Side-chain replacements in a nanobody designed against ribosomal protein S17

A surface that mixes aliphatic side chains with many charged ones poses a chemical problem: a binder must cover the nonpolar groups without stripping water from charges that it cannot pair. The target here, the 30S ribosomal protein S17 from Katanobacteria, presented such a surface, rich in lysine and arginine.

Target sequence: MEKKTIKGKVVSTKMKNTAVLEIAIERRHPVYGKRYTKYTRIKAENLIKAKLGDMVLAVETRPLSRSKRHLITKII

Starting nanobody (VHH) sequence: EVQLVESGGGLVQPGGSLRLSCAASGRDFDPLVSGWYRQAPGKGRELVAGISYDGDNKGYADSVKGRFTISRDNAKNTLYLQMNSLRPEDTAVYYCAFRALVGGSSTWPYEKYWGQGTLVTVSS

Co-folded model of the target and the binder:
Amino acid sequence: MEKKTIKGKVVSTKMKNTAVLEIAIERRHPVYGKRYTKYTRIKAENLIKAKLGDMVLAVETRPLSRSKRHLITKII
Amino acid sequence: EVQLVESGGGLVQPGGSLRLSCAASGRDFDPLVSGWYRQAPGKGRELVAGISYDGDNKGYADSVKGRFTISRDNAKNTLYLQMNSLRPEDTAVYYCAFRALVGGSSTWPYEKYWGQGTLVTVSS
Repeated sequence: MEKKTIKGKVVSTKMKNTAVLEIAIERRHPVYGKRYTKYTRIKAENLIKAKLGDMVLAVETRPLSRSKRHLITKII
Repeated sequence: EVQLVESGGGLVQPGGSLRLSCAASGRDFDPLVSGWYRQAPGKGRELVAGISYDGDNKGYADSVKGRFTISRDNAKNTLYLQMNSLRPEDTAVYYCAFRALVGGSSTWPYEKYWGQGTLVTVSS
């Protein structure tokens, strides 16, 4: 099964079995057209024990809770 | 439906070894991440070890690092936990769990699909 994967950096592991990932999203300026990067944060289930600062791959899945909709699948 | 069958538990002396197995089967089953959990009497269930689908990334609880090794055989859909240098505090019911995508299902893909558990007792 193909799943859309995202790449992010682990910025917090304080929650049990959960990491906060920082995701870079490329945007285009609506007036000038120049590309820029926006960062956003998501919560992901961290069963493979990725550590603070790791770059990881995650997939979007159906929500377990209001705020947790991703699963870390690999550490890069 | 994903079905998980654990085996390999038993009674072992301190310092001994056991190898746990967990065979998974099911239609439209796409395992992404898998892990072993344990639950000692009177305690909550804790994550012991996790492994990525390709086996390249493994994580362990601090209490088991250096003693336990998680592995998987994707051709057999089987998860393993090699437990060495066992201690009395490792006594627990051990559960395998798969985080999997199930096609066409309303079930969360990384909802825990649990086995029934296998008891490990470490005692003299």

Every structure and every effect on binding described here was predicted by computation, and none was measured. Residues are numbered sequentially along each chain, not by an antibody scheme. Each trial made replacements in the best design up to that point, called the parent.

In the starting model, Leu32 and Val33 of the binder's first complementarity-determining region (CDR1) together covered target Leu47, Leu71 and Thr73. In CDR2, Asp54 and Asp56 formed salt bridges with target Lys74, and Asn57 hydrogen-bonded to the backbone of target Ile75. CDR3 reached the target's N-terminus, its Glu45 and its loop from Thr61 to Leu64.

Trial 1. With D30I in CDR1, predicted binding was weaker. Binder Asp30 had only grazed target Met1, and the variant could not be placed reliably on the target. So marginal a contact did not explain the cost of exchanging a carboxylate for a branched hydrocarbon. The starting design remained the parent.

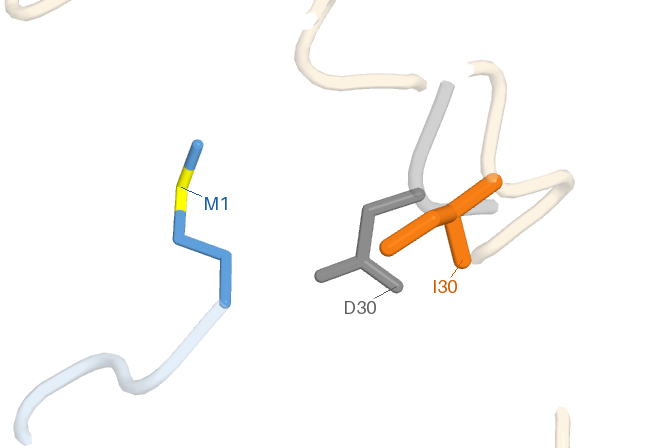
D30I near target Met1, overlaid on the parent's pose, with the old side chain gray, the new one orange and the target's residues blue. Each close-up shows one of several predicted models, with close polar atoms joined by dashes; the text follows the consensus of the predictions, so the two can differ.

Trial 2. The CDR2 replacements G50S and D54N were predicted to be damaging and were dropped. Binder Gly50 had lain at the edge of target Leu47 and Ile48, while binder Asp54 had paired with target Lys74. No dependable complex emerged for the variant. Neutralizing the aspartate may have cost that attraction, or the added serine side chain may have crowded nonpolar neighbors.

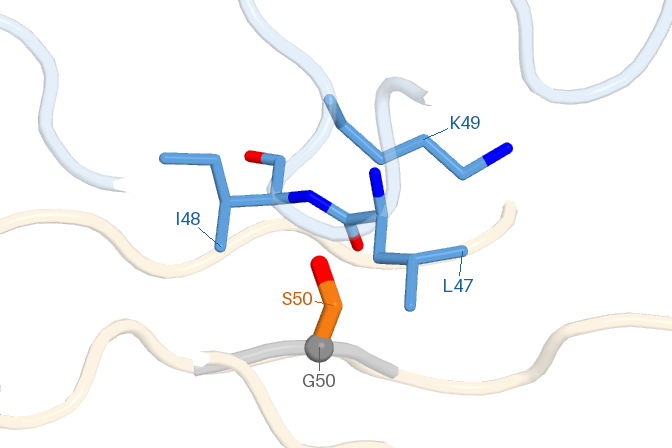
G50S beside target Leu47, Ile48 and Lys49, overlaid on the parent's pose.

Trial 3. The modelled interface improved with Y110V in CDR3, and this variant became the parent. Binder Tyr110 had rested against target Thr61, Leu64 and Leu71, of which valine retained only Thr61. Elsewhere, binder Asn57 gained contact with target Ile48, and the binder's framework Leu47 parted from target Lys49. The smaller side chain may have let the nanobody settle more favorably as a whole, despite touching less itself.

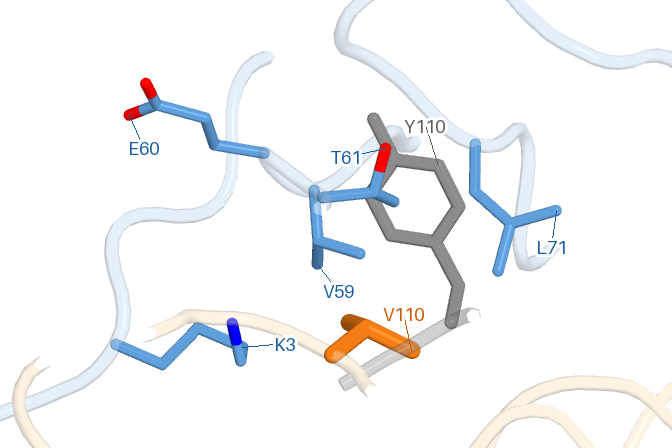
Y110V with target Lys3, Val59, Glu60, Thr61 and Leu71, the earlier binder overlaid on the new pose.

Trial 4. Combining L32S in CDR1 with N57S in CDR2 made predicted binding much weaker, and the parent was kept. Binder Leu32 had brushed target Val59 and Thr73, whereas binder Asn57 had lain against target Ile48 and Ile75 and hydrogen-bonded to the latter's backbone. The variant's position on the target was uncertain. Serine may have been too short to keep that bond, although the loss of the nonpolar leucine could also have mattered.

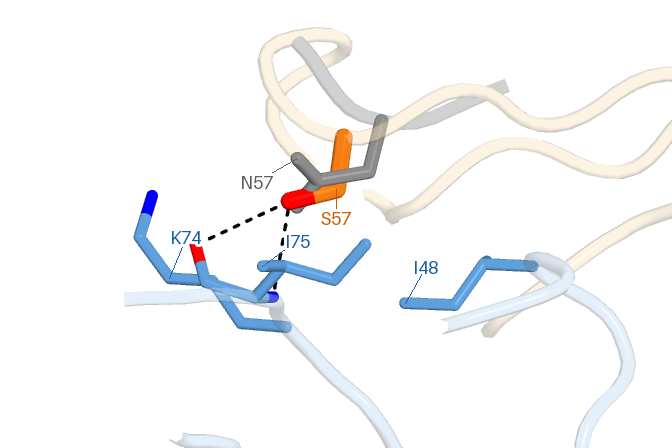
N57S with target Ile48, Lys74 and Ile75.

Trial 5. After N57Q in CDR2 and V110Y in CDR3, the modelled interface deteriorated sharply, and neither was retained. Glutamine lengthened the binder side chain that had bonded to the backbone of target Ile75, and tyrosine restored bulk where valine had met target Thr61. No trustworthy arrangement was obtained. Tyrosine had already compared poorly with valine in trial 3, so the glutamine's share of the loss was unknown.

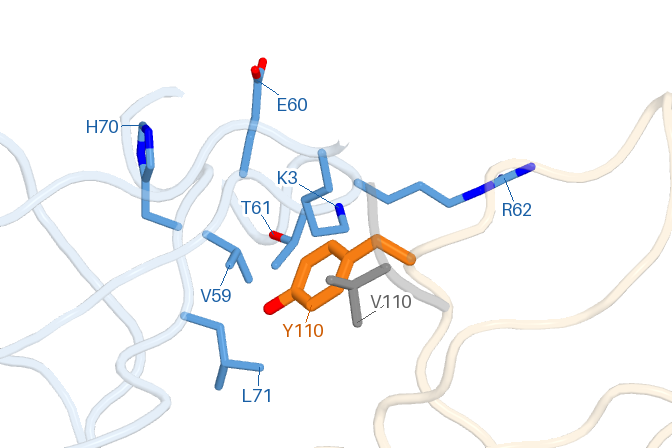
V110Y among target residues including Val59, Thr61, Arg62 and Leu71, overlaid on the parent's pose.

Trial 6. N57E in CDR2 with P109S in CDR3 was predicted to be severely damaging, leaving the parent unchanged. Binder Asn57 had engaged target Ile48 and Ile75, and binder Pro109 had touched target Thr61; the new contacts could not be established. A carboxylate may be poorly suited to lying between isoleucines, and removing the proline may have loosened CDR3.

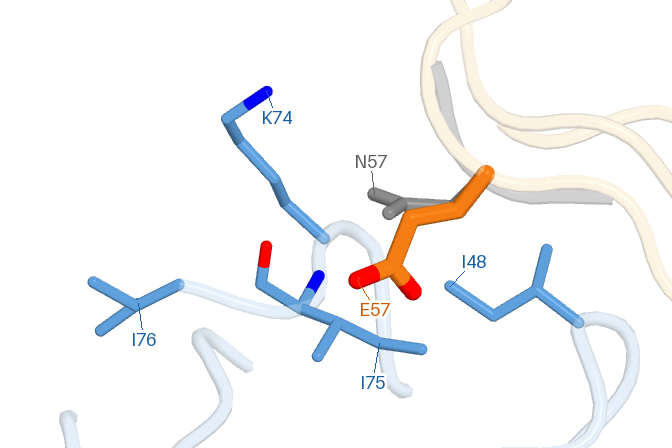
N57E near target Ile48, Lys74, Ile75 and Ile76, overlaid on the parent's pose.

Trial 7. Predicted binding was far weaker with D54L in CDR2 and K112R in CDR3, and both were discarded. Binder Asp54 had formed a salt bridge with target Lys74, and binder Lys112 another with target Glu45. The variant had no well-defined binding mode. Leucine removed a charge while arginine preserved one, making D54L the likelier cause, in keeping with trial 2, though neither trial isolated it.

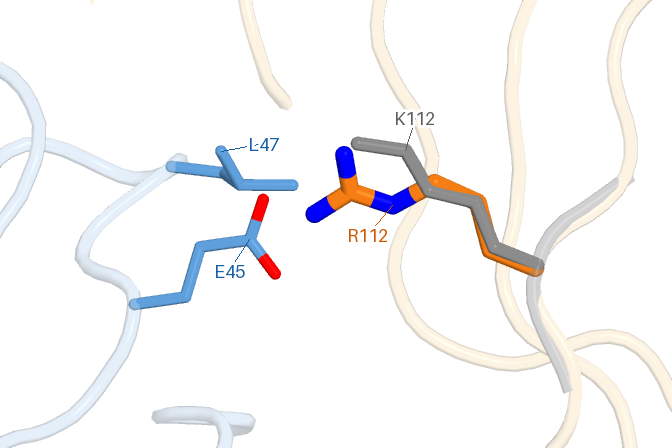
K112R beside target Glu45 and Leu47, overlaid on the parent's pose.

Trial 8. L101P in CDR3 caused a large deterioration of the modelled interface and was not carried forward. Binder Leu101 had leaned on target Lys3, and the proline variant could not be positioned with confidence. Proline has less nonpolar reach, restricts the backbone and lacks an amide hydrogen, so either lost contact or a distorted loop could have been responsible.

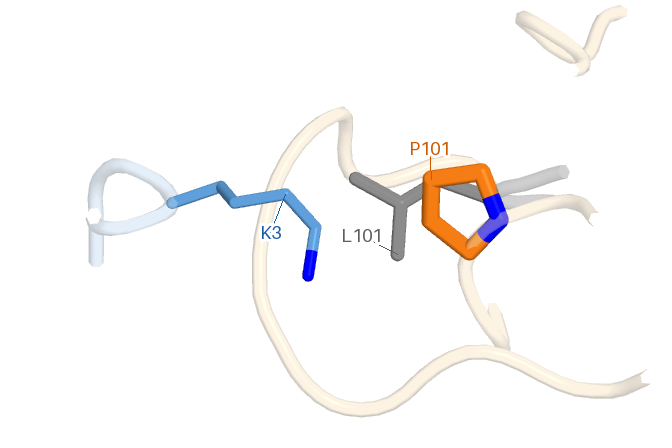
L101P next to target Lys3, overlaid on the parent's pose.

Trial 9. The CDR3 pair R99H and P109E was predicted to be advantageous and entered the parent. Binder Arg99 had formed a salt bridge with target Glu45 and touched target Leu71. Histidine hydrogen-bonded to that glutamate instead and lay against both target Leu64 and Leu71. At binder position 109, contact with target Thr61 gave way to a salt bridge with target Arg62, while binder Val33 lost contact with target Thr73. A compact polar ring plausibly suited the mixed surface, and an acid the arginine, but their contributions could not be separated.

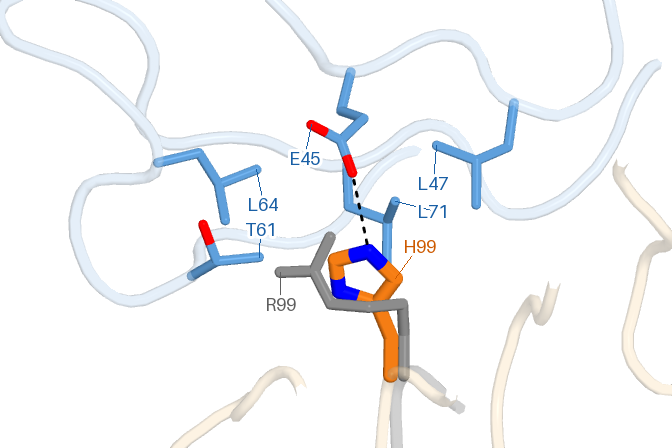
R99H with target Glu45, Leu47, Thr61, Leu64 and Leu71.

Trial 10. H99A and E111G, both in CDR3, gave much weaker predicted binding, so the parent stood. Alanine removed the ring that had met target Glu45, Leu64 and Leu71, and glycine removed a side chain that had lain along target Arg62 and paired with its charge. The resulting complex was too uncertain to interpret. Either loss, or the added flexibility of glycine, could account for the outcome.

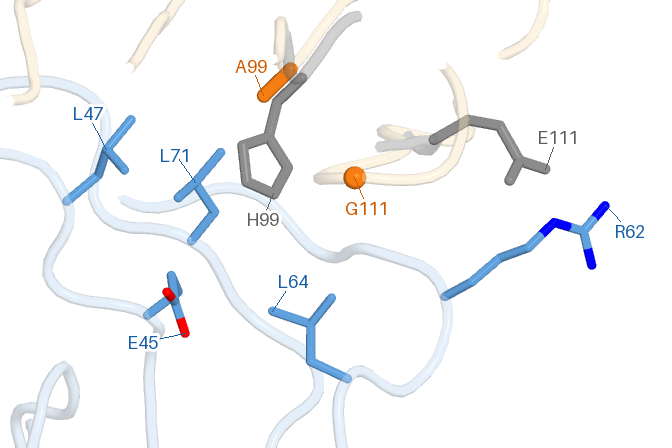
H99A and E111G with target Glu45, Leu47, Arg62, Leu64 and Leu71.

Trial 11. With G104R and W108S in CDR3, predicted binding was stronger, and the variant became the parent. Binder Gly104 had made no persistent contact, and arginine only skimmed target Met1. Binder Trp108, which by then lay across target Met1, Glu2 and Lys3, also hydrogen-bonded through its backbone to that lysine; serine kept only the backbone bond. Binder Val33 regained target Thr73, and binder Glu109 settled against target Arg62. Shedding the indole may have eased the fit elsewhere, although the new arginine could also have contributed.

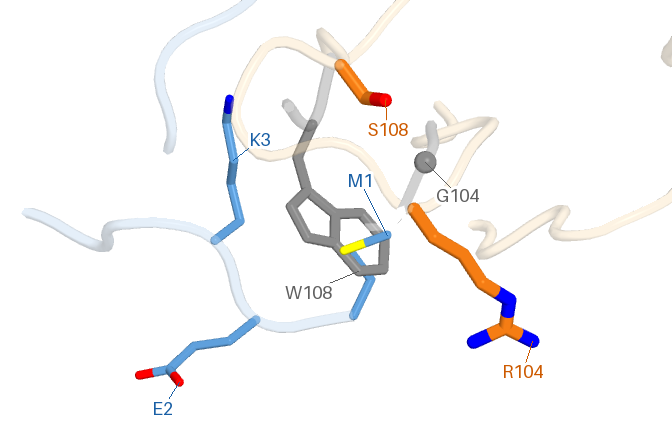
W108S and G104R with target Met1, Glu2 and Lys3.

Trial 12. The modelled interface deteriorated greatly with S34G in CDR1 and N57D in CDR2, which were dropped. Binder Ser34 had made only glancing contact with target Leu47, while binder Asn57 had still engaged target Ile48 and Ile75. No reliable placement was found for the variant. Aspartate resembles asparagine in shape but is charged and lacks its side-chain hydrogen-bond donor, which suggested a need for the neutral amide. An effect of glycine on CDR1 could not be excluded.

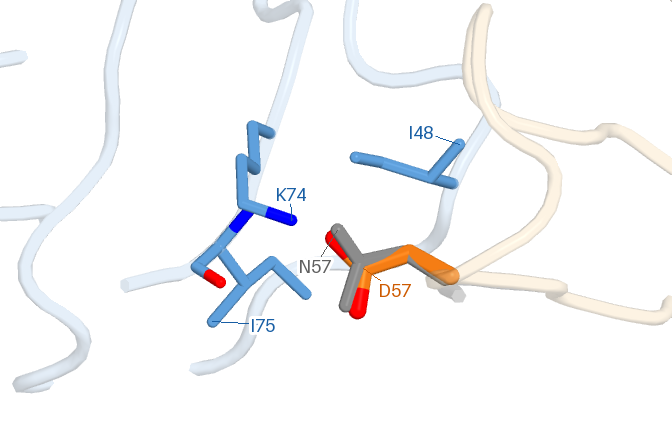
N57D near target Ile48, Lys74 and Ile75, overlaid on the parent's pose.

Trial 13. S105G in CDR3 was predicted to be tolerated, with essentially no change, and the parent kept its serine. That residue had just reached target Met1, and glycine made no lasting contact. The hydroxyl therefore appeared to contribute little.

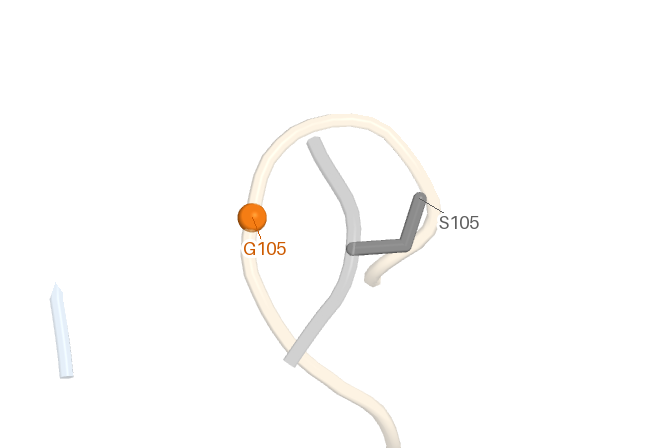
S105G, with no target residue close enough to be drawn.

Trial 14. D30S in CDR1 weakened predicted binding and was not adopted. The faint contact of binder Asp30 with target Met1 disappeared, which hardly explained the result. Since both nonpolar isoleucine and polar serine fared worse, the aspartate may have helped through long-range attraction to the basic target or by shaping CDR1.

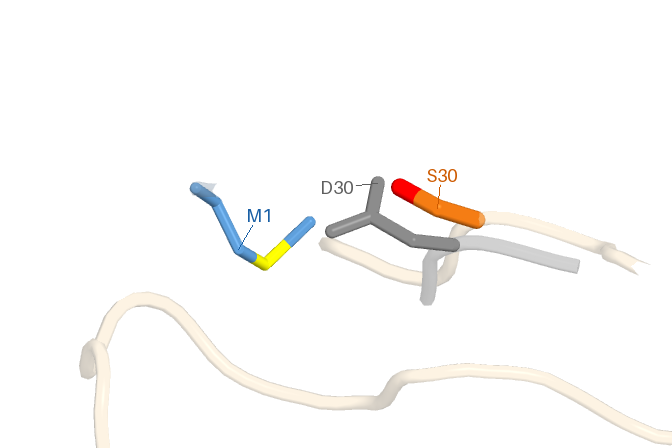
D30S near target Met1.

Trial 15. The CDR2 replacements S52R and G59S were predicted to be highly damaging, and the parent was retained. Binder Ser52 had lightly touched target Ile48 and Thr73; arginine hydrogen-bonded to the backbone of that threonine but pressed against the like charge of target Lys74. Binder Gly59 had skirted target Leu47, Ile48 and Lys49; serine bonded to the backbone of the first and rested on the others. Binder Tyr37 and Tyr60 also gained contacts, with target Leu47 and Lys49 respectively. However, binder Leu47 left target Asn17, and binder Asp54 lost its salt bridge to target Lys74. Disturbed charge pairing around that lysine may have outweighed all the additions.

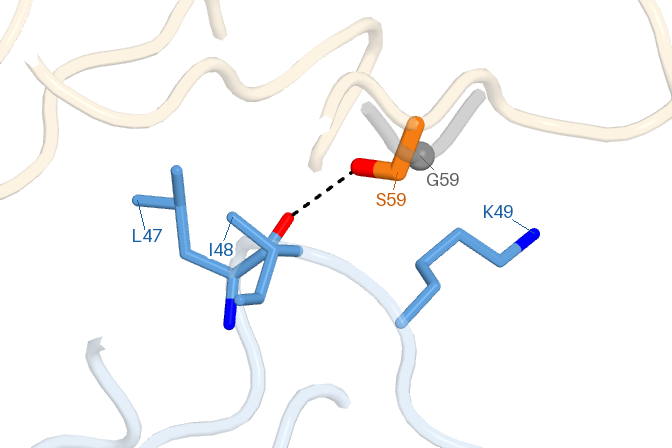
G59S with target Leu47, Ile48 and Lys49.

Trial 16. Predicted binding became much weaker after G50N in CDR2 and E109W in CDR3, and neither was kept. Binder Asn50 sat against target Leu47, which glycine had only grazed, but tryptophan gave up the salt bridge to target Arg62 and found no stable partner. Binder Val33 shifted from target Leu71 to target Ile48, binder Val110 gained target Val59, and binder His99 lost target Leu64. The missing charge pair was a plausible cause, as was displacement by the larger residue at binder position 50.

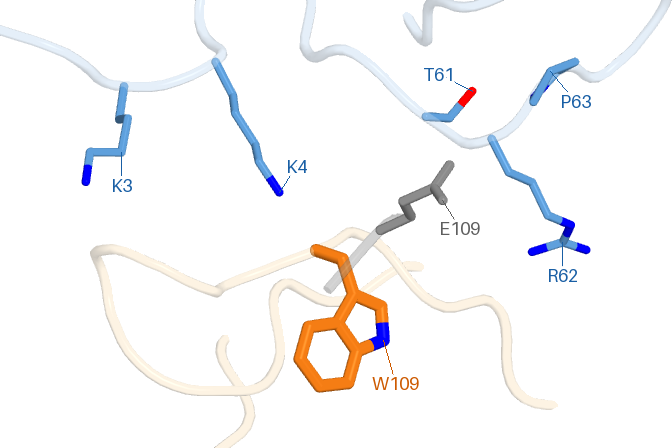
E109W with target Lys3, Lys4, Thr61, Arg62 and Pro63.

Trial 17. With I51Q in CDR2 and L101A in CDR3, the modelled interface deteriorated severely, and the parent was unchanged. Binder residue 51 stayed in marginal contact with target Ile48, whereas alanine lost the contact that binder Leu101 had made with target Met1. Together with trial 8, this suggested a role for the leucine's nonpolar reach, although glutamine might also have disturbed the nanobody's own packing.

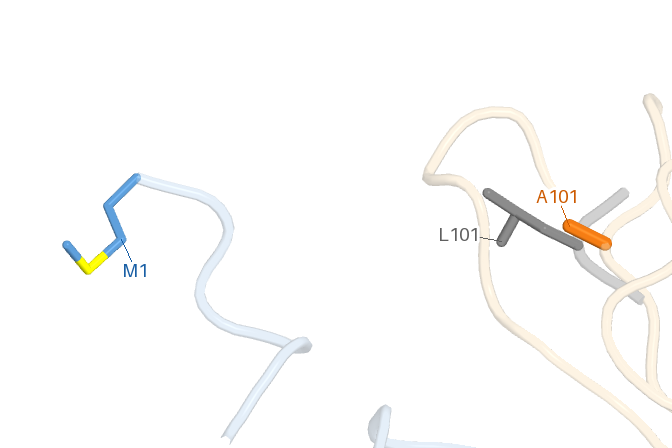
L101A near target Met1.

The best design overall came from trial 11 and carried R99H, G104R, W108S, P109E and Y110V, all in CDR3. Its predicted binding was far stronger than that of the starting design, and its interface was modelled with confidence.

Final sequence: EVQLVESGGGLVQPGGSLRLSCAASGRDFDPLVSGWYRQAPGKGRELVAGISYDGDNKGYADSVKGRFTISRDNAKNTLYLQMNSLRPEDTAVYYCAFHALVGRSSTSEVEKYWGQGTLVTVSS

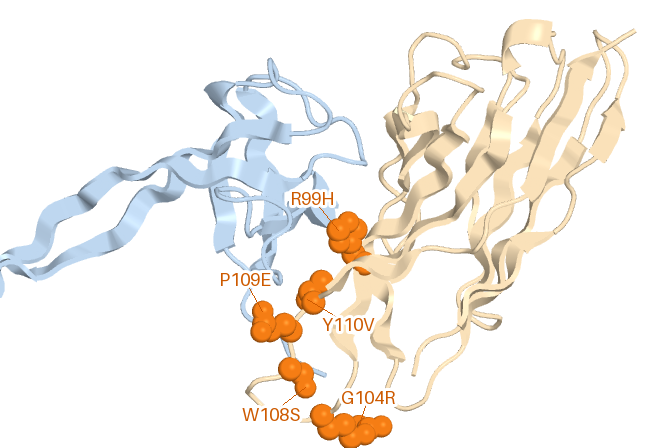
The whole final complex, with the target pale blue, the binder pale orange and the side chains that differ from the start shown as orange spheres.

For this target, the predictions favored a binder that covered the nonpolar patch and paired the surrounding charges. Aliphatic binder Leu32, Val33 and Leu47 together covered target Leu47, Leu71 and Thr73, and binder Leu101 reached target Met1. Acids at binder positions 54 and 56 met target Lys74, acids at 109 and 111 met target Arg62, and binder Lys112 met target Glu45. Compact polar groups suited the mixed surfaces: binder His99 beside target Glu45, Leu64 and Leu71, and binder Asn57 against target Ile48 and the backbone of Ile75. Small residues were favored at binder positions 108 and 110, whose backbones hydrogen-bonded to target Lys3 and Arg62, respectively.

Single replacements in the binder argued against tyrosine at 110, proline at 101 and the loss of Asp30. With less certainty, because the replacements came in pairs, the predictions also disfavored altering binder Asn57, truncating binder His99, removing the acids that faced target Lys74 and Arg62, and placing a positive charge beside target Lys74, even when new contacts came with it.